# Mutating a minibinder against a cupin domain-containing protein

Target, a cupin domain-containing protein: MGIVEGLRFEPLAEGDPDDYRPNSSLAVVVDPTGSGTPVRTLTLLFERMGPGDRIPLHAHEVDEVIVIDEGVGEVTLGQERKRVGSGAVVFIPANTPHGTHNLGDSALRLHAIFPTETITIRYIERNPAPGTEADPPQPPFSIDARELVEGDPSRAIRPL

Starting minibinder: MSELRELRRGLPRIYVAEVGNKRLSVFEIDEDTVLVEVVITKRRGDRVFYVIMPREKREEVAGPLEALLNTSDAFIALALSALAEKLEEQ

Predicted structure:
């Protein structure tokens, strides 16, 4: 149980063959271990996406909620595509393809809520960095958010 | 970053593993300390990460570190950056 201030955003890839988002950053948040009982059933991902950046279609093995905090984007959810602005809430069932594209001229800020500390990611669509189009697709992987934030980050991300 | 690249040039490489466009190398700083280098090769240049760690830690996490090479380039950067920062705080 706690209050987290001063989120730490880390840049994502500059040359990823599947998930090219050169002006995007991510902050992974779990309830920190302290003197009280921590919440262990929730992870938050805060994302800041630069203009033109796109999260390609992907799926998780659990439900997800995305809240658009600032900016204008386009969300693809299953067969639906919709432009969304600040205050939009997106409910994404487990194993449902979804993606987000910053169509605006400023940062698109959002956060995702996962009902787990272990987030799996399987890309359905590729968004390769220029010059990596011929590279093989990368396998599905998992992120252990607790390990990443306060454990051993070398153990936090694993292929499935 | 250029400082660690210069340091690496004078060190013996004691381990290397490659997966696709990624290479993990381990260089010996001294009997107790190693430099881990991860290179992600791109057509426009390489993305390079450096992490200094105790030899015992590297041996403990050798499997997990090598498994990172077989994940997303985007998210491997997140893990390696977090690891480097955590070890520098010690």
């Amino acid at each position: 149980m706690g209050i987290v201030e001063g989120l730490r955003f880390e840049p994502l890839a500059e040359g990823d063959p599947d998930d090219y988002r050169p002006n995007s950053s991510l902050a992974v948040v779990v309830d920190p271990t302290g003197s009280g009982t921590p919440v262990r059933t929730l992870t938050l991902l805060f994302e800041r996406m630069g203009p033109g950046d796109r999260i390609p279609l992907h799926a998780h093995e659990v439900d997800e909620v995305i809240v658009i905090d600032e900016g204008v984007g386009e969300v693809t959810l299953g067969q639906e595509r919709k432009r969304v602005g600040s205050g939009a809430v997106v409910f994404i069932p487990a194993n449902t393809p979804h993606g987000t594209h910053n169509l605006g001229d400023s940062a698109l800020r959002l956060h995702a809520i996962f009902p787990t500390e272990t987030i799996t990611i399987r890309y359905i669509e590729r968004n390769p960095a220029p010059g990596t189009e011929a590279d093989p697709p990368q396998p599905p992987f998992s992120i252990d958010a607790r390990e990443l934030v306060e454990g051993d980050p070398s153990r936090a991300i694993r292929p499935l | 970053m250029s400082e660690l690249r210069e340091l690496r040039r004078g060190l013996p490489r004691i381990y290397v593993a490659e997966v696709g466009n990624k290479r993990l190398s381990v260089f010996e700083i001294d009997e107790d300390t190693v430099l881990v280098e991860v290179v992600i090769t791109k057509r426009r240049g390489d993305r390079v990460f450096y992490v200094i760690m105790p030899r015992e830690k590297r041996e403990e996490v050798a499997g997990p570190l090598e498994a990172l090479l077989n994940t997303s380039d985007a998210f491997i950067a997140l893990a390696l950056s977090a690891l480097a920062e955590k070890l520098e705080e010690q």

Every structure and binding outcome described here came from computation, and none was measured in an experiment.

## 1. A74→E/A82→V

On this prediction, A74→E/A82→V made binding much weaker, and the starting design stayed. In the binder's third helix, A74 had rested against target D16, hydrogen-bonding to it through the backbone, while A82 met target P153. The variant could not be placed reliably on the target. Glutamate beside an aspartate may have been repelled, but the mutations were not separated.

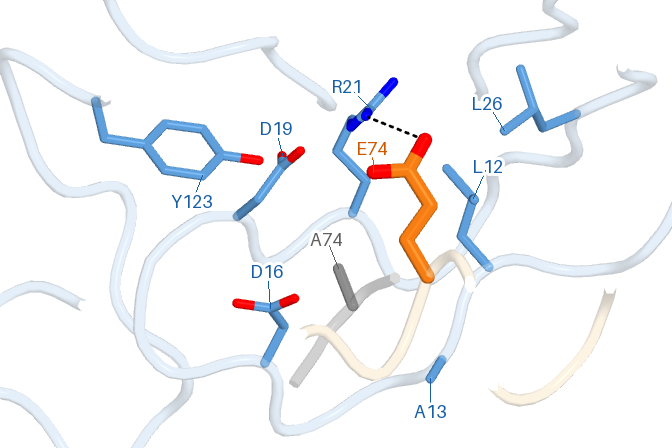
A74→E near target L12, D16 and D19, with the old side chain gray, the new one orange and target residues blue. In every panel, a dashed line is a polar contact in that particular model; some don't hold up in repeat predictions, and the text doesn't count them.

## 2. T71→Q/D73→N

T71→Q/D73→N, within the binding region, disfavored predicted binding and was dropped. The binder's loop residue T71 had nestled among target F141, I157, R158 and P159. Glutamine hydrogen-bonded to the I157 backbone but left F141 and R158. Binder N73 escaped aspartate's like-charge pairing with target D16 and reached F141, yet lost the backbone hydrogen bonds to D16 and Q138. The new contacts apparently did not repay those losses.

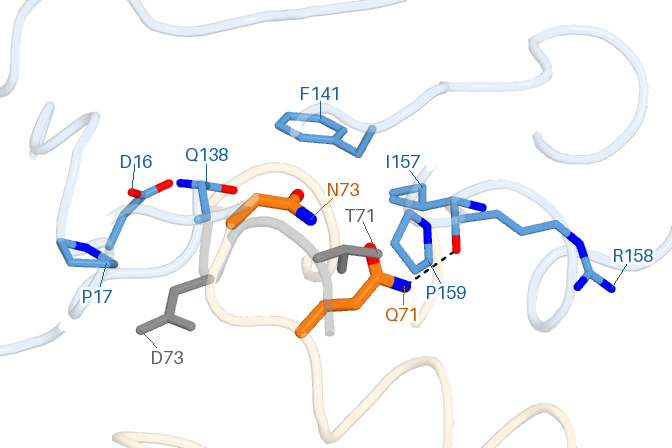
T71→Q/D73→N with target D16, Q138, F141 and I157.

## 3. T71→Y/L83→N

When T71→Y/L83→N was made, predicted recognition of the target deteriorated sharply, so neither mutation was kept. No dependable binding arrangement emerged. Tyrosine may have been too large for the binder's position 71, or polar asparagine may have poorly replaced L83, which had covered target P153 and S154 from the third helix.

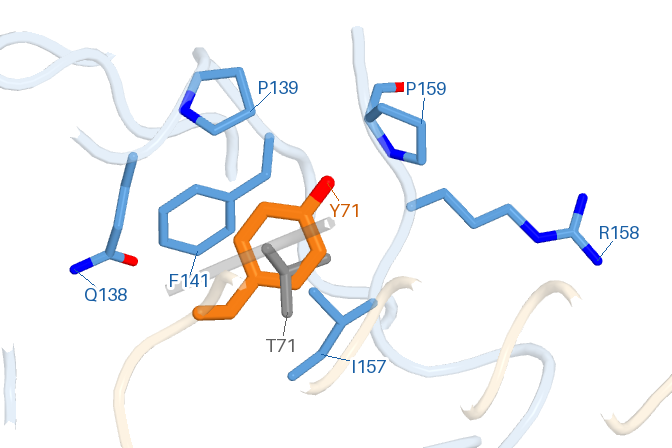
T71→Y with target F141, I157, R158 and P159.

## 4. L68→V

With the best design so far as the baseline, L68→V greatly lowered predicted affinity and was discarded. L68, in the binder's second helix, had leaned on target I157, and the variant had no trustworthy docked structure. Valine is also hydrophobic, but it is shorter and less suited to helices, so reach or helix stability probably mattered.

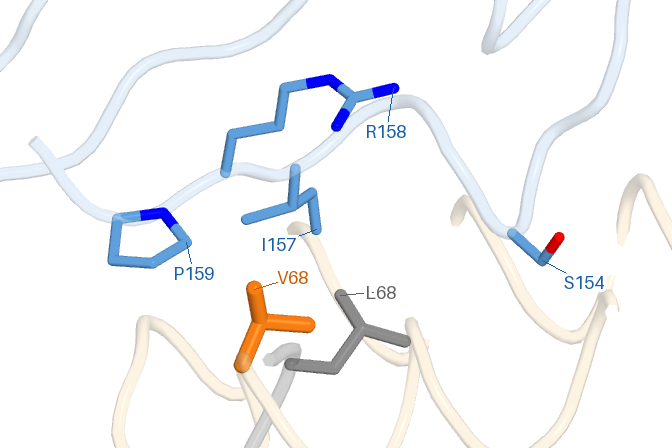
L68→V with target S154, I157 and P159.

## 5. A82→W/L83→Q/E85→S/K86→R

Next came A82→W/L83→Q/E85→S/K86→R. Relative to the best design so far, predicted affinity fell steeply, and the set was rejected. Binder A82, L83 and K86 had surrounded target P153, with K86 also hydrogen-bonding to the G151 backbone and E85 forming a salt bridge with R8. The variant's placement was uncertain. Added bulk and lost hydrophobic surface were both plausible causes.

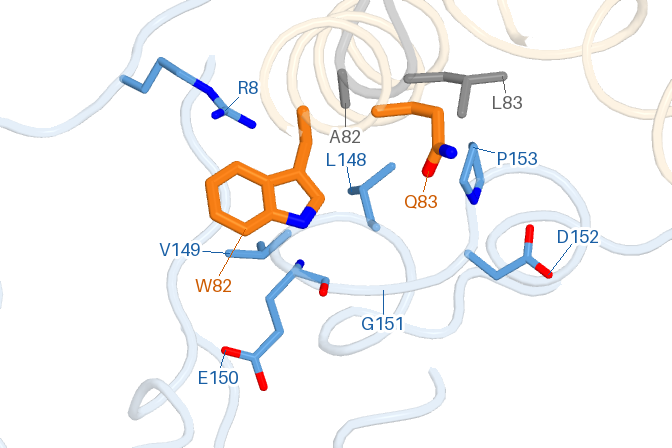
A82→W/L83→Q with target L148, G151 and P153.

## 6. N70→Y/T71→V/S81→T/E85→R

On this prediction, N70→Y/T71→V/S81→T/E85→R made binding stronger, and all four mutations were carried forward. Binder N70 had only grazed target P139 and P159, whereas tyrosine settled against P159, a common pairing of aromatic ring and proline. V71 kept threonine's shape and partners while replacing its hydroxyl with a methyl group, which suits neighbors such as target F141 and I157.

Binder R85 traded the salt bridge with target R8 for one with E10, despite remaining near the positive R8. T81, like serine, hardly reached target E10. Elsewhere, binder K22 gained a hydrogen bond to target Q138. No single mutation could be credited.

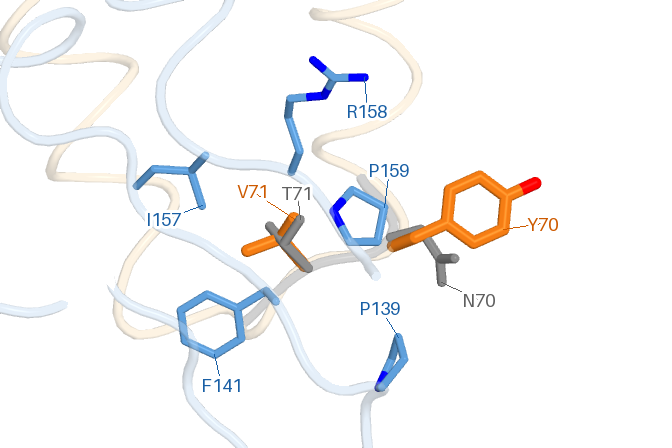
N70→Y/T71→V with target P139, F141, I157 and P159.

## 7. L78→Y

L78→Y, in the binder's third helix, strongly disfavored predicted binding and was not retained. Leucine had contacted target E10 and L148. Tyrosine kept these, added L26 and V28, and hydrogen-bonded to the V28 backbone. However, binder A74 lost its contact with target D16 and its backbone hydrogen bond with A13. The larger ring may have shifted the helix, a reminder that extra contacts need not mean a better fit.

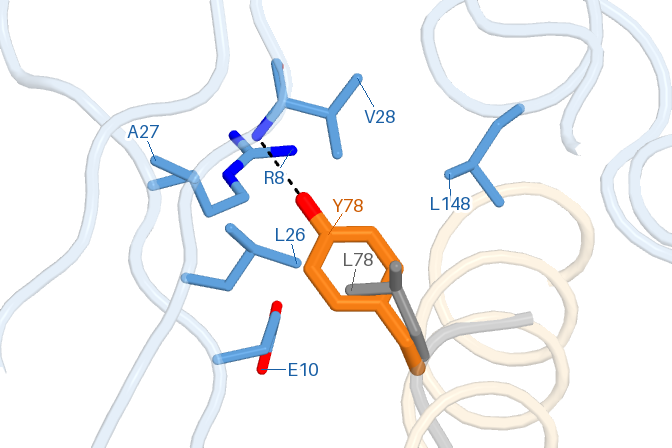
L78→Y with target E10, L26, V28 and L148.

## 8. R44→H/D73→P

Once R44→H/D73→P was made, predicted recognition improved, and this became the best design so far. At the start of the binder's third helix, D73 had made backbone hydrogen bonds to target D16 and Q138 while placing its negative charge near D16. Proline gave up those bonds but lay against D16, P17 and Q138. Removing repulsion and stiffening the helix start may have helped.

Neither residue at the binder's loop position 44 touched the target consistently, although nearby K42 gained a salt bridge with target E14. Either mutation could have contributed.

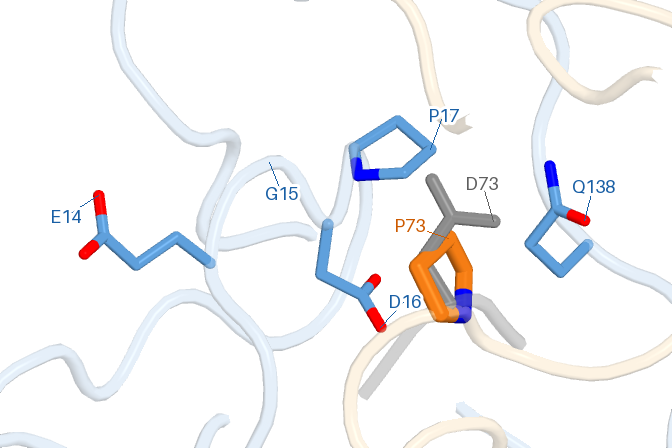
D73→P with target D16, P17 and Q138.

## 9. A67→S/V71→A/F75→L

Against the best design so far, A67→S/V71→A/F75→L markedly lowered predicted affinity and was set aside. Binder S67 only brushed target P159, where alanine had sat snugly. A71 kept just a faint contact with target I157. In the third helix, F75 had spanned target L26, I121, F141 and I143, while leucine reached only F141 and I157. Together, the mutations seemed to leave this hydrophobic patch underfilled.

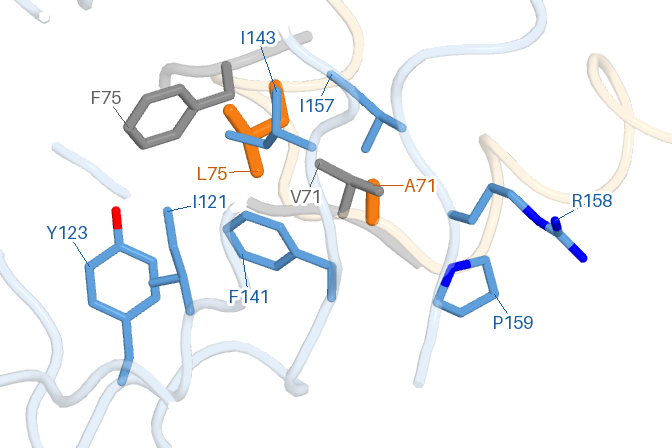
V71→A/F75→L with target I121, F141, I143 and I157.

## 10. D30→T/E59→D/S72→P

The next variant carried D30→T/E59→D/S72→P. Its predicted affinity rose above that of the best design so far, which it replaced. The binder's loop residue S72 had hydrogen-bonded to target D16 and touched F141. Proline lost the bond, kept F141 and added Q138, perhaps also steadying the loop. Binder A74 gained contact with target L12, and F75 with I157, while the K22 hydrogen bond and K42 salt bridge disappeared. Binder positions 30 and 59 had no lasting target contact before or after, though indirect effects remained possible.

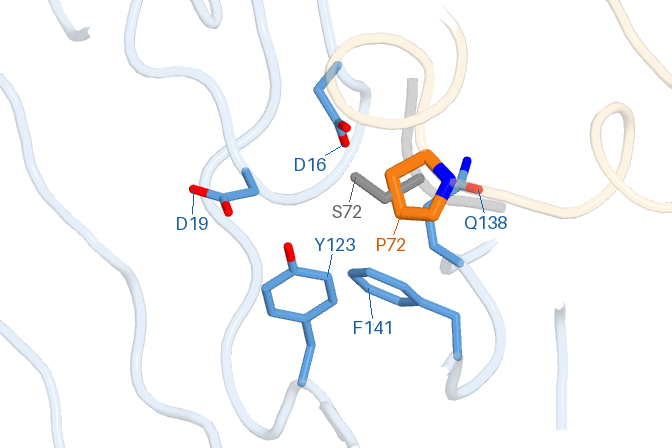
S72→P with target D16, Q138 and F141.

## 11. K22→S/V61→N

On this prediction, K22→S/V61→N made binding far weaker, and the pair was abandoned. K22, in the binder's second strand, no longer had a consistent target partner, while V61 in the second helix abutted target S154. No convincing complex was obtained. Asparagine may have disturbed that helix or its fit, but the serine could not be ruled out.

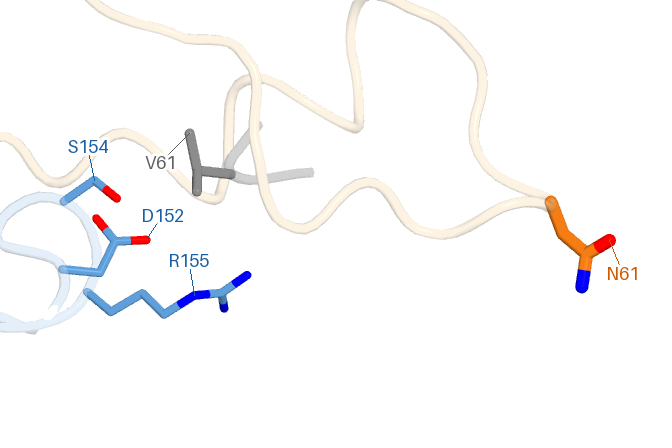
V61→N with target D152, S154 and R155, the variant overlaid on the earlier design's pose.

## 12. E60→Q

E60→Q, in the binder's second helix, heavily disfavored predicted binding and was not adopted. Glutamate had held target R155 through a salt bridge and a backbone hydrogen bond. Glutamine, similar in size but neutral, kept no stable target contact, and binder V71 also lost target P159. New polar contacts from binder K42 and A74 did not compensate, suggesting that the negative charge anchored this edge.

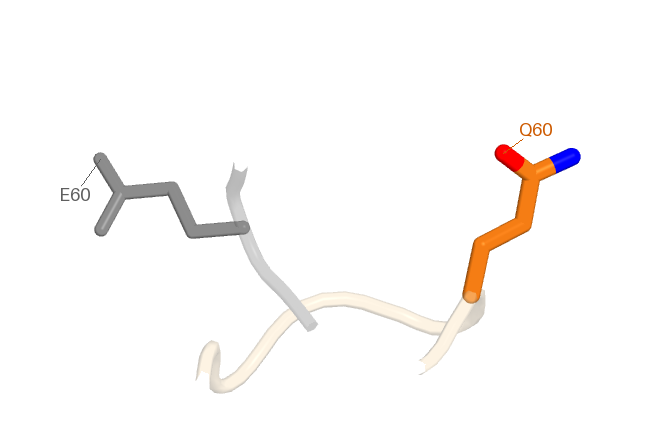
E60→Q with the old binder overlaid on the new pose and no target residue near enough to draw.

## 13. K22→W

When K22→W was made, predicted recognition deteriorated badly, and lysine stayed. The model could not dock this variant with confidence. Binder K22 had lacked a persistent target contact in the best design so far, so the contacts did not explain the result.

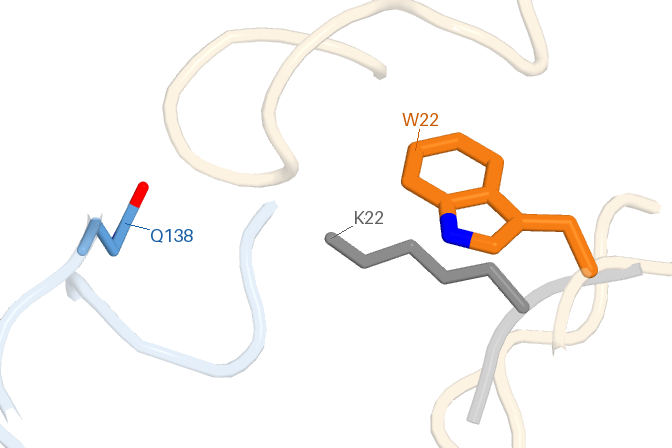
K22→W with target Q138.

## 14. R47→G/Y70→W/L83→D

With the best design so far as the baseline, R47→G/Y70→W/L83→D lowered predicted affinity drastically and went no further. Binder R47 had skimmed target E14, Y70 had rested on P159, and L83 had covered P153 and S154. The variant's position was unresolved. Glycine could have loosened the binder's fourth strand, tryptophan could have crowded the proline, or aspartate could have put charge where a nonpolar group belonged.

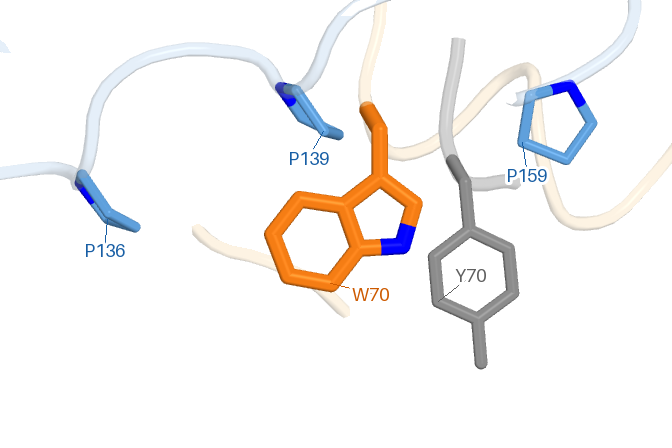
Y70→W with target P136, P139 and P159.

## 15. A82→V

Then came A82→V alone. Relative to the best design so far, predicted affinity was raised, and valine was kept. Alanine in the binder's third helix had touched only target P153, while valine also reached E10 and L148, apparently filling spare room. Binder H44 gained contact with target P17, and R47 with A13 and the L12 backbone. This cast suspicion on A74→E in variant 1, although the surrounding binder had since changed.

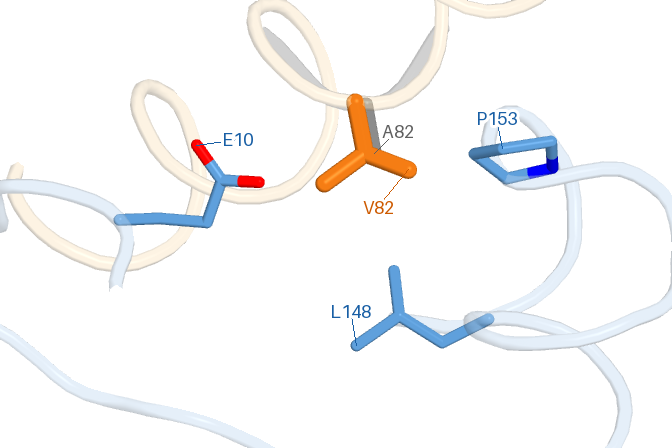
A82→V with target E10, L148 and P153.

## 16. R43→M/K57→R/L68→R

On this prediction, R43→M/K57→R/L68→R made binding much weaker, and none was retained. The binder's loop residue R43 had formed a salt bridge with target D18 and hydrogen-bonded to the P130 backbone, which methionine's side chain cannot reproduce. Binder K57 had paired with target D152, and L68 had met hydrophobic I157, a poor partner for arginine's charge. With no reliable structure for the variant, these explanations remained tentative.

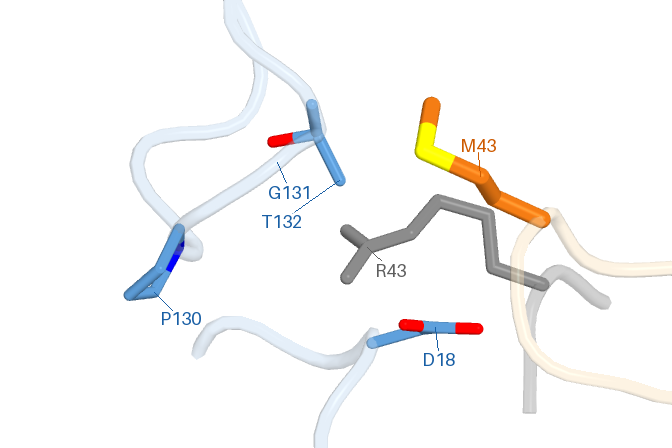
R43→M with target D18, P130 and G131, the variant overlaid on the earlier design's pose.

## 17. L4→I/Y70→S/A74→E

L4→I/Y70→S/A74→E greatly disfavored predicted binding and was dropped. Binder L4, in the first helix, had no regular target contact, whereas Y70 lay on target P159 and A74 on L12. Again, no credible complex emerged. Serine removed the aromatic ring, and glutamate brought bulk and charge near target L12 and D16. As in variant 1, A74→E was suspect but not isolated.

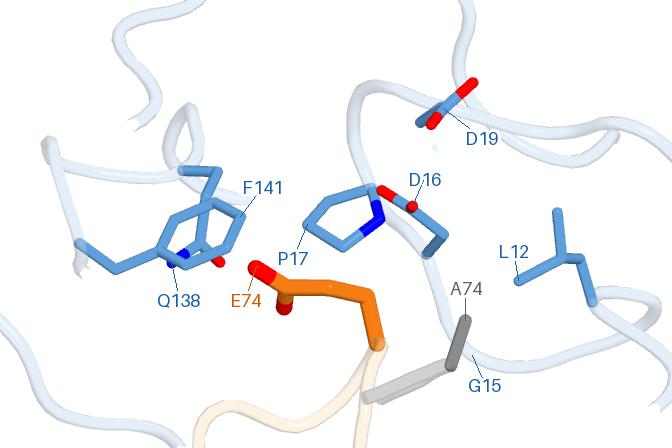
A74→E with target L12, D16 and D19.

## 18. R43→K/K86→N

After R43→K/K86→N was made, predicted recognition deteriorated severely, and the previous design stood. Binder K43 kept the positive charge and the contact with target G131, but lost arginine's bonds to D18 and P130. Neighboring K42 also lost its salt bridges with target D16 and D19. Binder K86 had hydrogen-bonded to the backbone of target V149 and G151, whereas the shorter asparagine scarcely reached G151 and P153. Side-chain reach and geometry probably mattered, though the two effects were not separated.

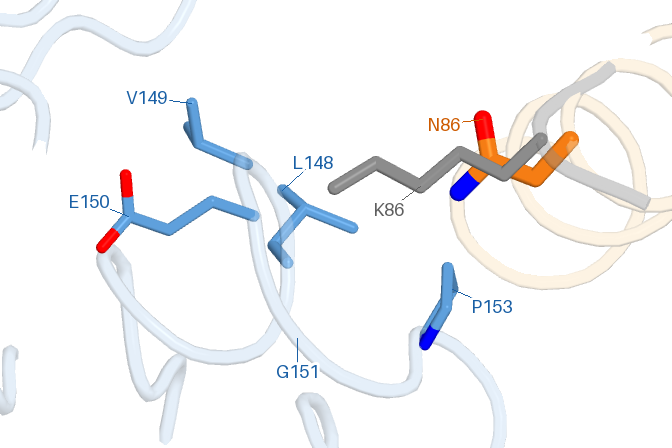
K86→N with target V149, G151 and P153.

## What this target wants from a binder

The best design overall was variant 15, predicted to bind far better than the start. It combined D30→T, R44→H, E59→D, N70→Y, T71→V, S72→P, D73→P, S81→T, A82→V and E85→R.

Final sequence: MSELRELRRGLPRIYVAEVGNKRLSVFEITEDTVLVEVVITKRHGDRVFYVIMPREKRDEVAGPLEALLYVPPAFIALALTVLARKLEEQ

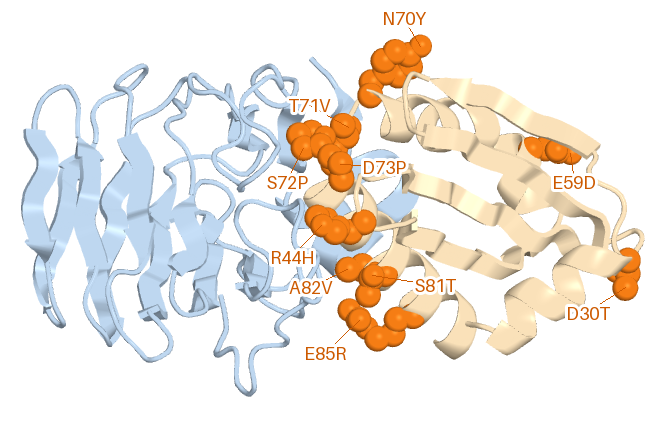
The final complex, with the target pale blue, the binder pale orange and side chains that differ from the start as orange spheres.

The predictions favored a closely fitted hydrophobic center. Binder L68, V71 and F75 covered the surface around target F141, I143 and I157, with aromatic Y70 on P159. Medium-sized binder L78, V82 and L83 covered target L148 and P153. Prolines suited binder positions 72 and 73, beside a small A74.

Around that center, the predictions favored complementary charges: binder E60 against target R155, K57 against D152, R85 against E10, and K42 and R43 against the acidic loop holding D16, D18 and D19. Binder K86 supplied a long hydrogen-bond donor for the target backbone.

The clearest mutations to avoid, each tested alone, were valine at binder position 68, tyrosine at 78, glutamine at 60 and tryptophan at 22. Evidence from combined mutations also argued, less firmly, against glutamate at 74, polar residues at 83, shrinking 71 or 75, and replacing R43 or K86.